Side-chain replacements in a minibinder for a putative Holliday junction resolvase

The surface covered by the binder was a patch of helices and loops on a putative Holliday junction resolvase from Nocardioides, with a mixture of charged, polar and nonpolar side chains. The binder was a 68-residue design with three helices. Every structure and binding outcome described here came from computation, and none was measured.

Target sequence: MTTLPGLGGRIAIRVHGTPIPQGSKRIGRHGKRAVILDNNDDVLDPWRKHVKAQAADACRYHDTITGPVRVWLRFAFPRPGSHYRTGRNAALIRDSAPRYPVAKNDLDKLQRAVLDALTDAEVWVDDGLVIDVHARKFYAGEHELAPAKPGVEIILEEVI

Starting binder sequence: MSEEEEEELFEQYEQEREDLARLRQLVRNGEYGSEEYARVLARYDQRRRELIATGAYDRFEERARRRQ

This is the structural model for those sequences.
């Protein structure tokens, strides 16, 4: 198995789907055993599994990262329908609509879900190796750095 | 592949999984960059290259999962 050209020092992973933030915790049950669960497990679990699967696939021919790493995360969300005008102007965004997704989807919680999924995918040995994270969130396609579709673009760069 | 050859390959696969777990433990314990980390990393890298070449990850992931 050979390493693909262009992946030697930087890895790009693109994941489609509306990003889901890590939720608050609760106590649940699995059989007789008490377990810690996230309040939004019904949507978070599929998202994290999807990120894990896409990351593992994108990194199939790349060695697991075993040294310090920098991470860029570019989250893209669908713009809610309520942000658009009505009637014949329905393609236009209301003047009052925010330029960026500001109310929900806390950036630190989005980051936590993705970094955990990358560890589960064995993209790196442990997320203790992450020394730098640049996370940004956008409405899809509304910024030159924004992914065109809802999702997350993950860029990894090993450091000396 | 004979049964003996397959069992030997599976043993190499299990050793690589153990080396990865050891590297993770060393990072968590603050031992990145230690002589032990370098030694385990060298062994892990060599073993991984051999396992990729033989298709061991595809062959053995399901088998190893059942043992958990």
């Amino acid at each position: 198995m050979t390493t693909l050209p262009g992946l030697g020092g930087r890895i790009a992973i693109r994941v489609h789907g509306t990003p889901i933030p890590q939720g608050s915790k609760r106590i649940g049950r699995h059989g007789k055993r008490a377990v810690i669960l996230d309040n939004n497990d019904d949507v978070l679990d599929p998202w994290r599994k999807h990120v894990k699967a896409q990351a593992a696939d994108a990194c199939r021919y790349h060695d697991t990262i075993t040294g310090p790493v920098r991470v860029w995360l570019r989250f893209a969300f669908p713009r809610p329908g309520s942000h658009y005008r009505t009637g014949r102007n329905a393609a236009l965004i209301r003047d009052s609509a925010p330029r960026y997704p500001v109310a929900k989807n806390d950036l630190d919680k989005l980051q936590r879900a993705v970094l955990d999924a990358l560890t589960d995918a064995e993209v790196w040995v442990d997320d203790g190796l992450v020394i730098d994270v640049h996370a940004r969130k956008f409405y899809a396609g509304e910024h030159e750095l924004a992914p065109a579709k809802p999702g997350v673009e993950i860029i990894l760069e090993e450091v000396i | 592949m004979s049964e003996e050859e397959e069992e030997e390959l599976f043993e190499q696969y299990e050793q690589e999984r153990e080396d990865l777990a050891r590297l993770r433990q060393l990072v968590r314990n603050g031992e990145y960059g230690s002589e032990e980390y370098a030694r385990v990393l060298a062994r892990y890298d060599q073993r991984r290259r051999e396992l990729i070449a033989t298709g061991a990850y595809d062959r053995f992931e399901e088998r190893a999962r059942r043992r958990q």

The patch took in target K52, the stretch from C59 to T66, and a second stretch from T119 to L129. The starting design could not be placed on the target with confidence. Each variant was made from the best design so far and compared with it, and all replacements were in the binder.

1. The thing to know about R48K with D58I was that the pair weakened the predicted interaction. Binder position 48, in helix 2, kept its positive charge but lost the guanidinium group, while position 58, in helix 3, went from acidic to hydrophobic. Neither design had a reliable pose, so contacts could not explain the loss. The starting design was kept.

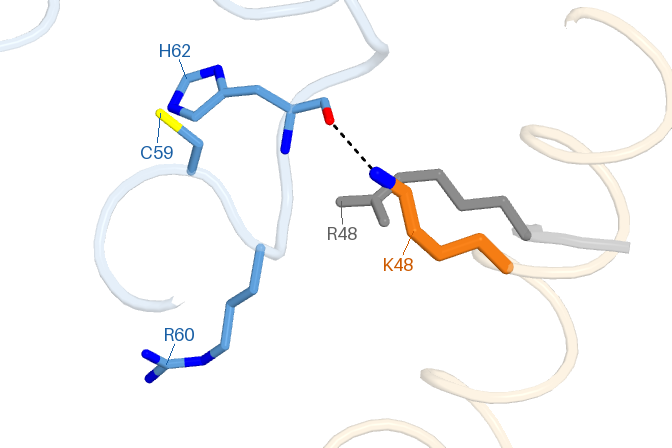
R48K near target C59, R60 and H62, with the old binder laid onto the new pose, the old side chain gray, the new one orange and the target residues blue. The close-ups each come from a single predicted structure, whose polar contacts are dashed; only those that persist from model to model count as bonds in the text.

2. Predicted affinity for the R24P and Y44F variant went down. Proline lacks a backbone amide hydrogen and may have disturbed helix 1, while phenylalanine removed a hydroxyl from helix 2. With the binder's placement still uncertain, neither replacement could be singled out, and both were dropped.

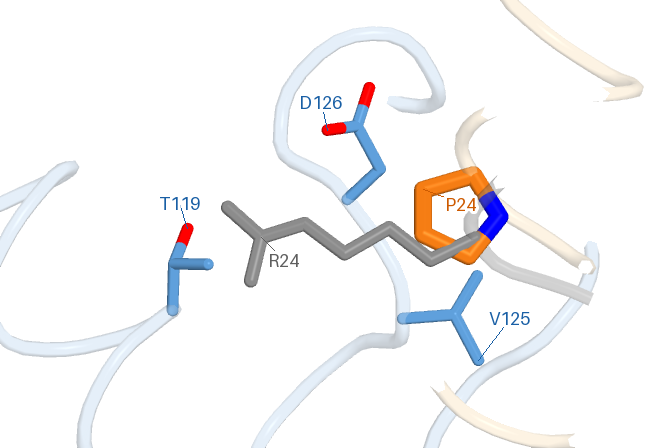
R24P with target T119, V125 and D126.

3. The V27L and Y32G variant's engagement with the target likely faded. It enlarged a hydrophobic side chain in helix 1 and exchanged an aromatic loop residue for flexible glycine. No dependable contacts were available to account for the result, and the starting design remained the best design so far.

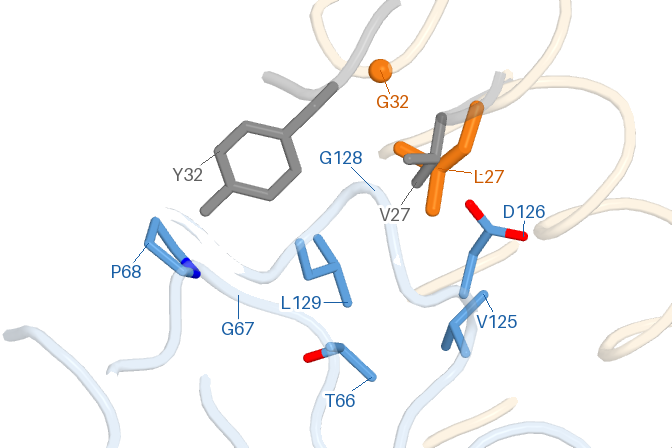
V27L and Y32G with target T66 to P68, V125, D126, G128 and L129.

4. Per the model, R17K with R24Y probably lowered affinity. Helix 1 gave up two arginines, one for another basic residue and one for an uncharged aromatic. Again no pose was trustworthy enough to supply a reason, and the variant was set aside.

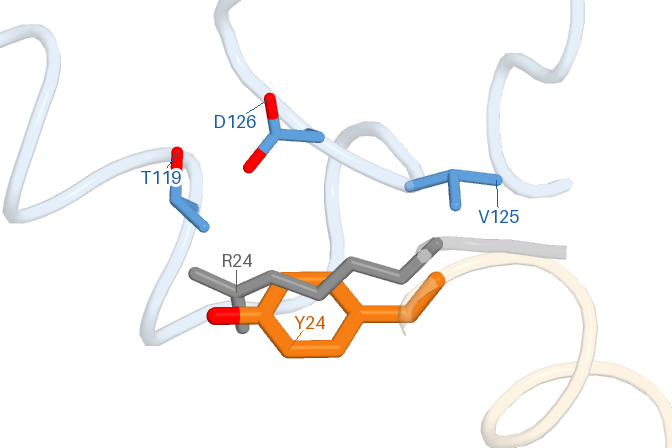
R24Y with target T119, V125 and D126.

5. With A21K and L41A applied, predicted binding was enhanced. The binder now took up a defined position, with its A41, in helix 2, resting against target T66. Binder K21, in helix 1, made no consistent contact. The small alanine may have let helix 2 approach the target loop more closely, although an indirect contribution from the lysine could not be excluded. Both replacements were carried forward.

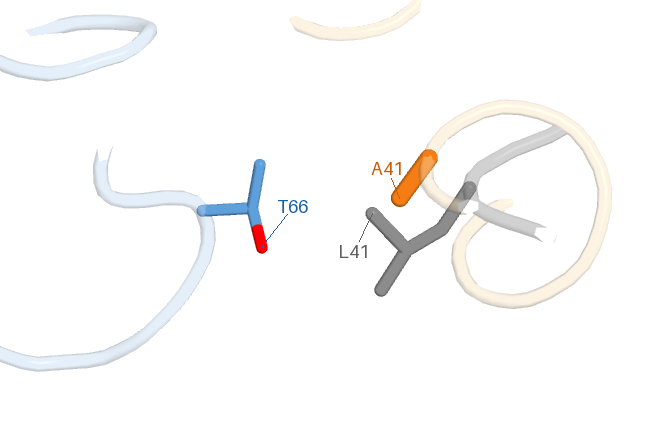
L41A with target T66.

6. R28D with R49P left the design a weaker binder in the prediction. Binder R28, in helix 1, had formed a salt bridge with target D126, and binder R49, in helix 2, another with target D63. The variant could no longer be placed reliably. An acid facing an acid and a proline within a helix were both plausible causes, and the arginines were retained.

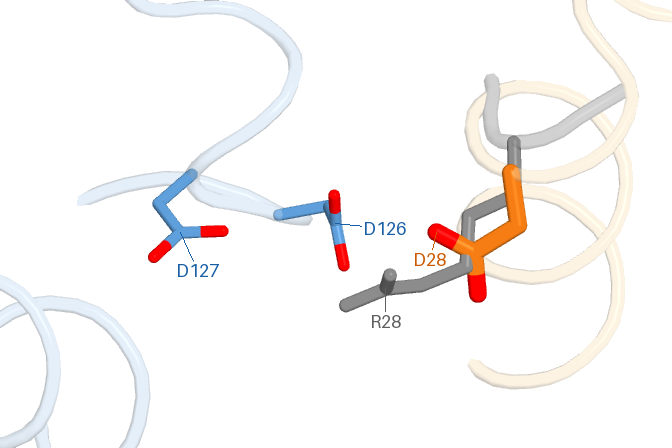
R28D with target D126 and D127.

7. The thing to know about A41I with Y44S was that it weakened the modelled interaction. In helix 2, A41 had sat against target T66, and Y44 had both leaned on target T64 and hydrogen bonded to it. The pose became uncertain, perhaps because isoleucine crowded a close approach or because serine left a gap where the ring had been. Neither was kept.

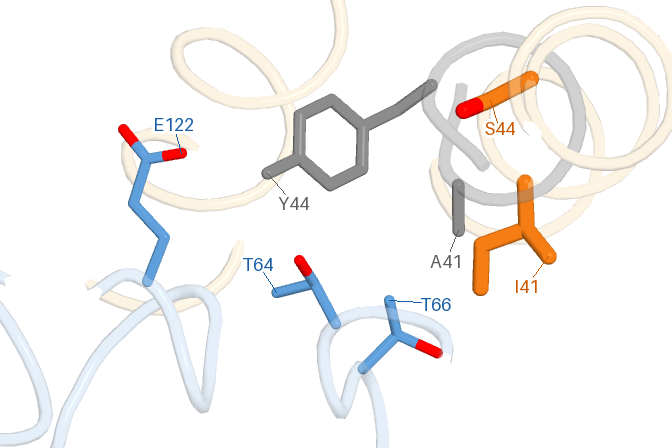
Y44S and A41I with target T64, T66 and E122.

8. Predicted affinity for the L20I and R49Y variant went down sharply. Binder L20, in helix 1, had nestled against target E122 and V125, while binder R49 had paired with target D63. No convincing pose survived. Isoleucine branches nearer the backbone and may have fitted less well, and tyrosine could not supply the positive charge. The best design so far was unchanged.

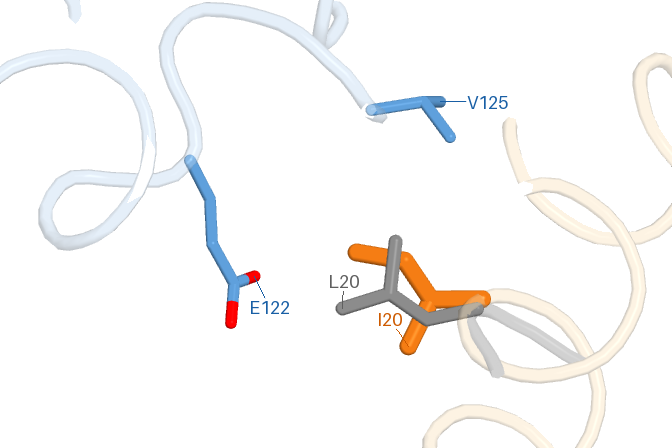
L20I with target E122 and V125.

9. The D45N and I52V variant's computed engagement with the target intensified greatly. In helix 2, D45 had held a negative charge near target D63, whereas neutral N45 lay against that residue and hydrogen bonded to the target T64 backbone. Binder I52 had only grazed target R60, and V52 settled against target Y61. Binder R48 also exchanged its salt bridge with target E122 for hydrogen bonds to the backbone of target R60 and H62. Relief of charge repulsion was a reasonable explanation, though the two effects were not separated. This became the best design so far.

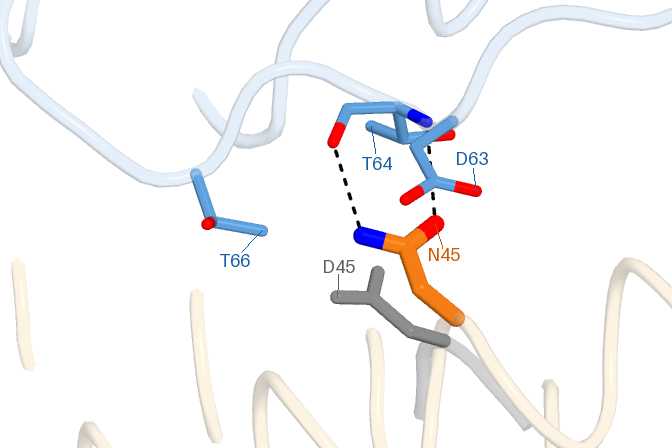
D45N with target D63, T64 and T66.

10. Per the model, A41L with N45D lowered affinity by a wide margin. Both restored starting residues in helix 2. Binder L41 still touched target T66, but binder D45 held no stable contact. Binder Y37 stopped resting on T66, and binder R24 lost its hydrogen bonds to the target T119 and V125 backbone. New salt bridges, from binder R24 and R48 to target D126 and D63 respectively, evidently did not compensate. Added bulk, the returning charge or both may have shifted the binder, so A41 and N45 stayed.

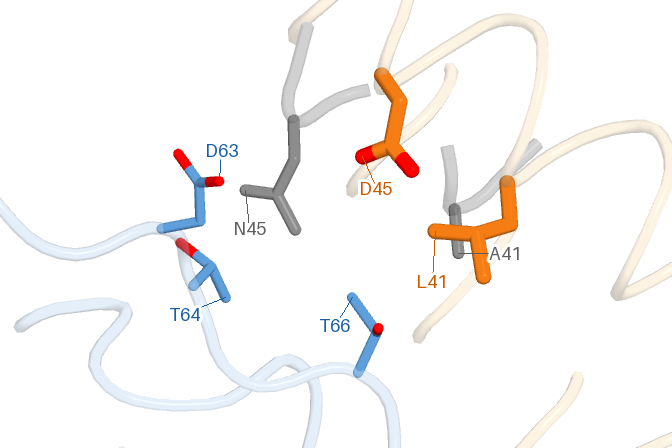
N45D and A41L with target D63, T64 and T66.

11. With Y32I and N45T applied, predicted binding was roughly maintained. In the binder's loop, Y32 had lain against target G67 and P68, while I32 met P68 and L129. Binder T45 kept contact with target D63 but lacked the hydrogen bond to T64. Binder R48 returned from the target backbone to E122, and binder R24 lost its bond to target T119. This suggested that the hydrogen bond from position 45 was dispensable, at least alongside I32. The variant was not adopted.

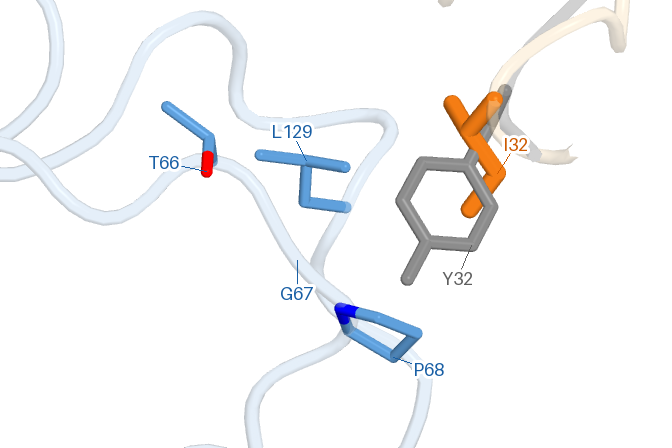
Y32I with target T66, G67, P68 and L129.

12. A38K with N45Q left the design a weaker predicted binder. Position 38, in helix 2, had no lasting contact as either residue. Binder Q45 preserved the contact with target D63 and the bond to the T64 backbone, and reached T66 as well. The contacts did not explain the decline, and neither replacement went forward.

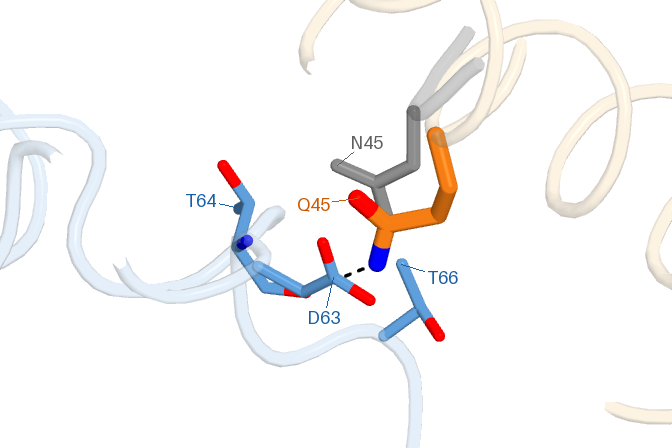
N45Q with target D63, T64 and T66.

13. The thing to know about R17Y with A41E was that it greatly weakened the predicted interaction. In helix 1, a salt bridge from R17 to target E122 gave way to a glancing tyrosine contact. Binder E41 stayed against target T66 and added a hydrogen bond to it. Although other contacts appeared, the binder lost those from R24 to target T119, from the Y37 ring to T66 and from N45 to D63. A long, acidic side chain at 41 may have displaced its neighbours, but the change at 17 could also have contributed. The variant was dropped.

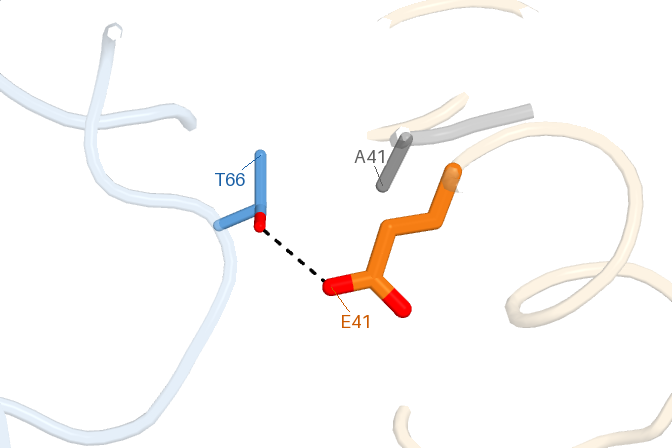
A41E with target T66.

14. Predicted affinity for the R17Q and Y32V variant went up. Binder Q17 made a hydrogen bond to target E122 in place of the salt bridge. Binder V32 gave up the tyrosine's contacts with target G67 and P68 and only brushed T66 and L129. Elsewhere, binder Y44 and Y57 gained hydrogen bonds to E122, and binder E61 gained a salt bridge with target K52. The shorter glutamine may have made room for the tyrosines around E122, though it was not tested alone. Both replacements joined the best design so far.

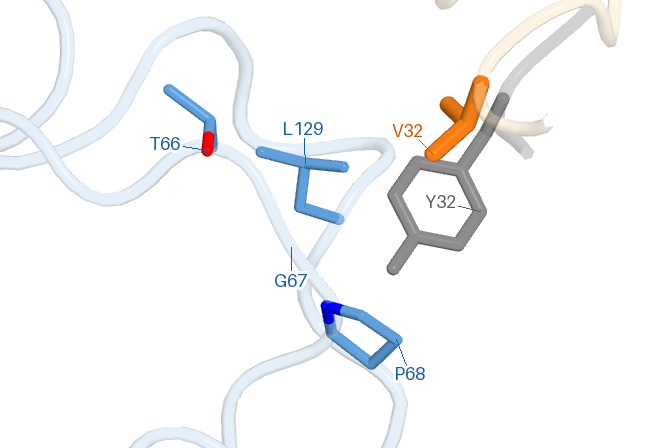
Y32V with target T66, G67, P68 and L129.

15. The Q17G and V52W variant's modelled engagement faded markedly. Glycine removed the hydrogen bond to target E122 and may have loosened helix 1. Binder V52 had fitted against target R60 and Y61, but the much larger W52 met only R60. Binder R48 traded its bonds to the target C59 and R60 backbone for a salt bridge with E122, and binder Y57 lost its bond to E122. The tryptophan may have been too bulky for this spot. Q17 and V52 were retained.

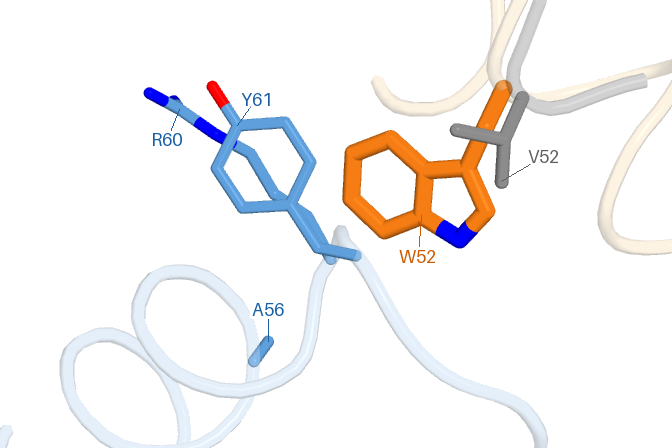
V52W with target A56, R60 and Y61.

16. Per the model, L23K with V27N lowered affinity severely. In helix 1, L23 had covered target V125, and V27 had rested on target D126, G128 and L129. With a charged and a polar side chain in their places, the binder had no dependable pose, probably because it had lost the hydrophobic surface that matched this patch. The variant was discarded.

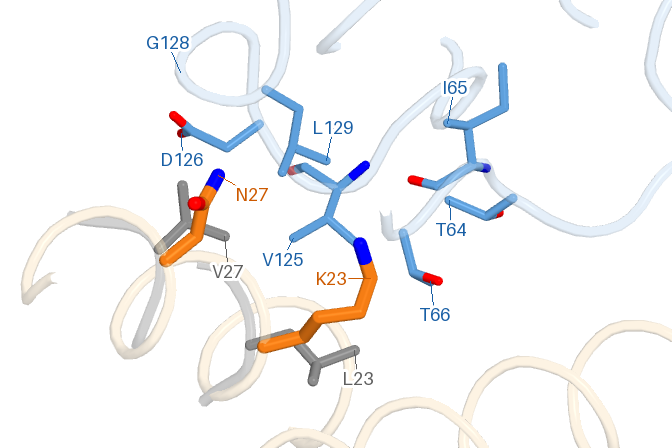
V27N and L23K, with the variant laid onto the earlier design's pose, near target T64 to T66, V125, D126, G128 and L129.

17. With Y37Q and R48D applied, expected binding was greatly reduced. In helix 2, Y37 had lain on target T66 and bonded to its backbone, while R48 had hydrogen bonded to the backbone of target C59, R60 and H62. The variant's placement was unresolved. Aspartate cannot donate hydrogen bonds to backbone carbonyls as arginine does, and glutamine lacks the broad ring, so either could have been responsible. Neither was kept.

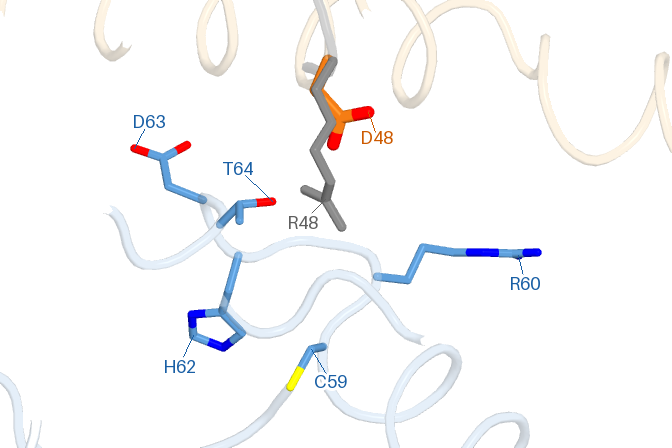
R48D with target C59, R60, H62, D63 and T64.

18. Y44F with D58G left the design about as good a binder in the prediction. In helix 2, F44 stayed against target T64 without the hydroxyl's bonds to T64 and E122. In helix 3, G58 lost the salt bridge with target R60, but binder E61 switched from target K52 to R60 and no longer sat near the like charge of E122. The ring at 44 therefore seemed to matter more than its hydroxyl, and E61 may have covered for D58. The best design so far stood.

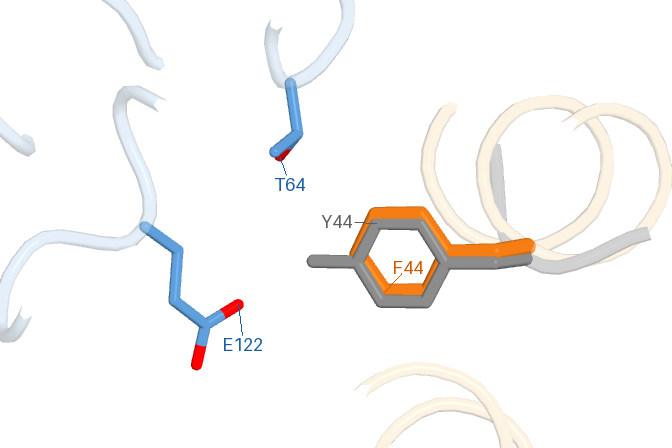
Y44F with target T64 and E122.

19. The thing to know about R24I with R28E was that it weakened the computed interaction considerably. In helix 1, I24 still touched target V125 but could not reproduce the arginine's hydrogen bonds to the T119 and V125 backbone. Binder E28 put a negative charge beside target D126, where there had been a salt bridge. Lost bonds and new repulsion were both plausible causes, and the variant was not carried forward.

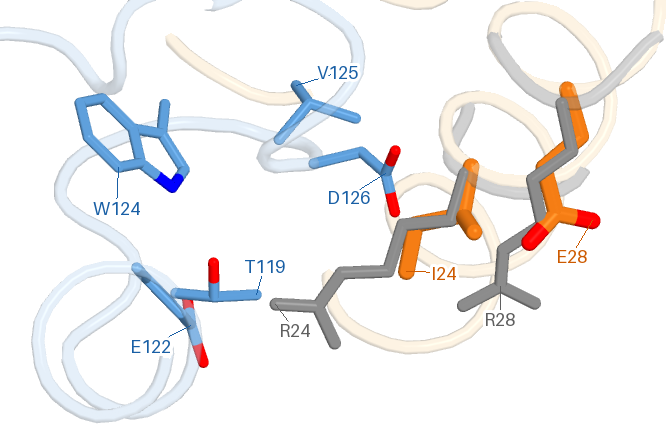
R24I and R28E with target T119, E122, W124, V125 and D126.

The best design overall was variant 14, which differed from the start by R17Q, A21K, Y32V, L41A, D45N and I52V. Its predicted binding was far better than that of the starting design, and its interface was modelled with confidence.

Final binder sequence: MSEEEEEELFEQYEQEQEDLKRLRQLVRNGEVGSEEYARVAARYNQRRRELVATGAYDRFEERARRRQ

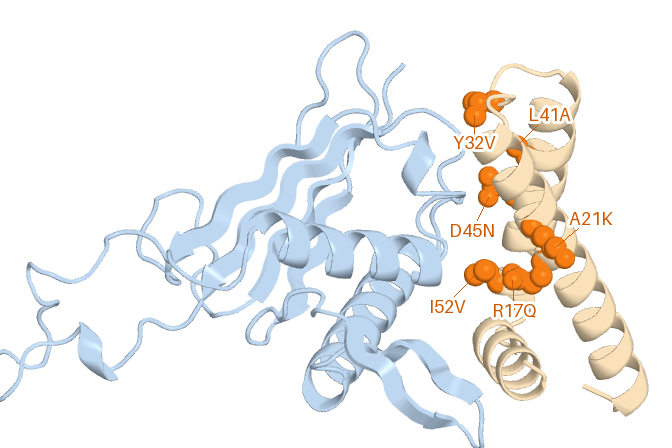
The whole final complex, with the target pale blue, the binder pale orange and the side chains that differ from the start as orange spheres.

On binder helix 1, the predictions favored hydrophobic L20, L23 and V27 over the region around target V125 and L129. Beside them, binder R24 bonded to the target backbone and binder R28 paired with target D126. At binder position 17, a neutral hydrogen bond donor was enough for target E122.

On helix 2, they favored a small residue at 41 against target T66, an uncharged and fairly short one at 45 near target D63, and compact valine at 52 against target R60 and Y61. Aromatic rings at binder 37 and 44 covered target T66 and T64, while binder R48 held the target backbone around R60 and binder R49 paired with D63. The binder's loop position 32, the hydroxyl at 44 and D58 in helix 3 appeared more open to change.

Because replacements came in pairs, these preferences were inferences. The predictions generally disfavored acidic side chains facing target D63 or D126, added bulk at binder 41 or 52, polar residues at 23 and 27, prolines within helices, and loss of the arginines at 24, 28, 48 and 49.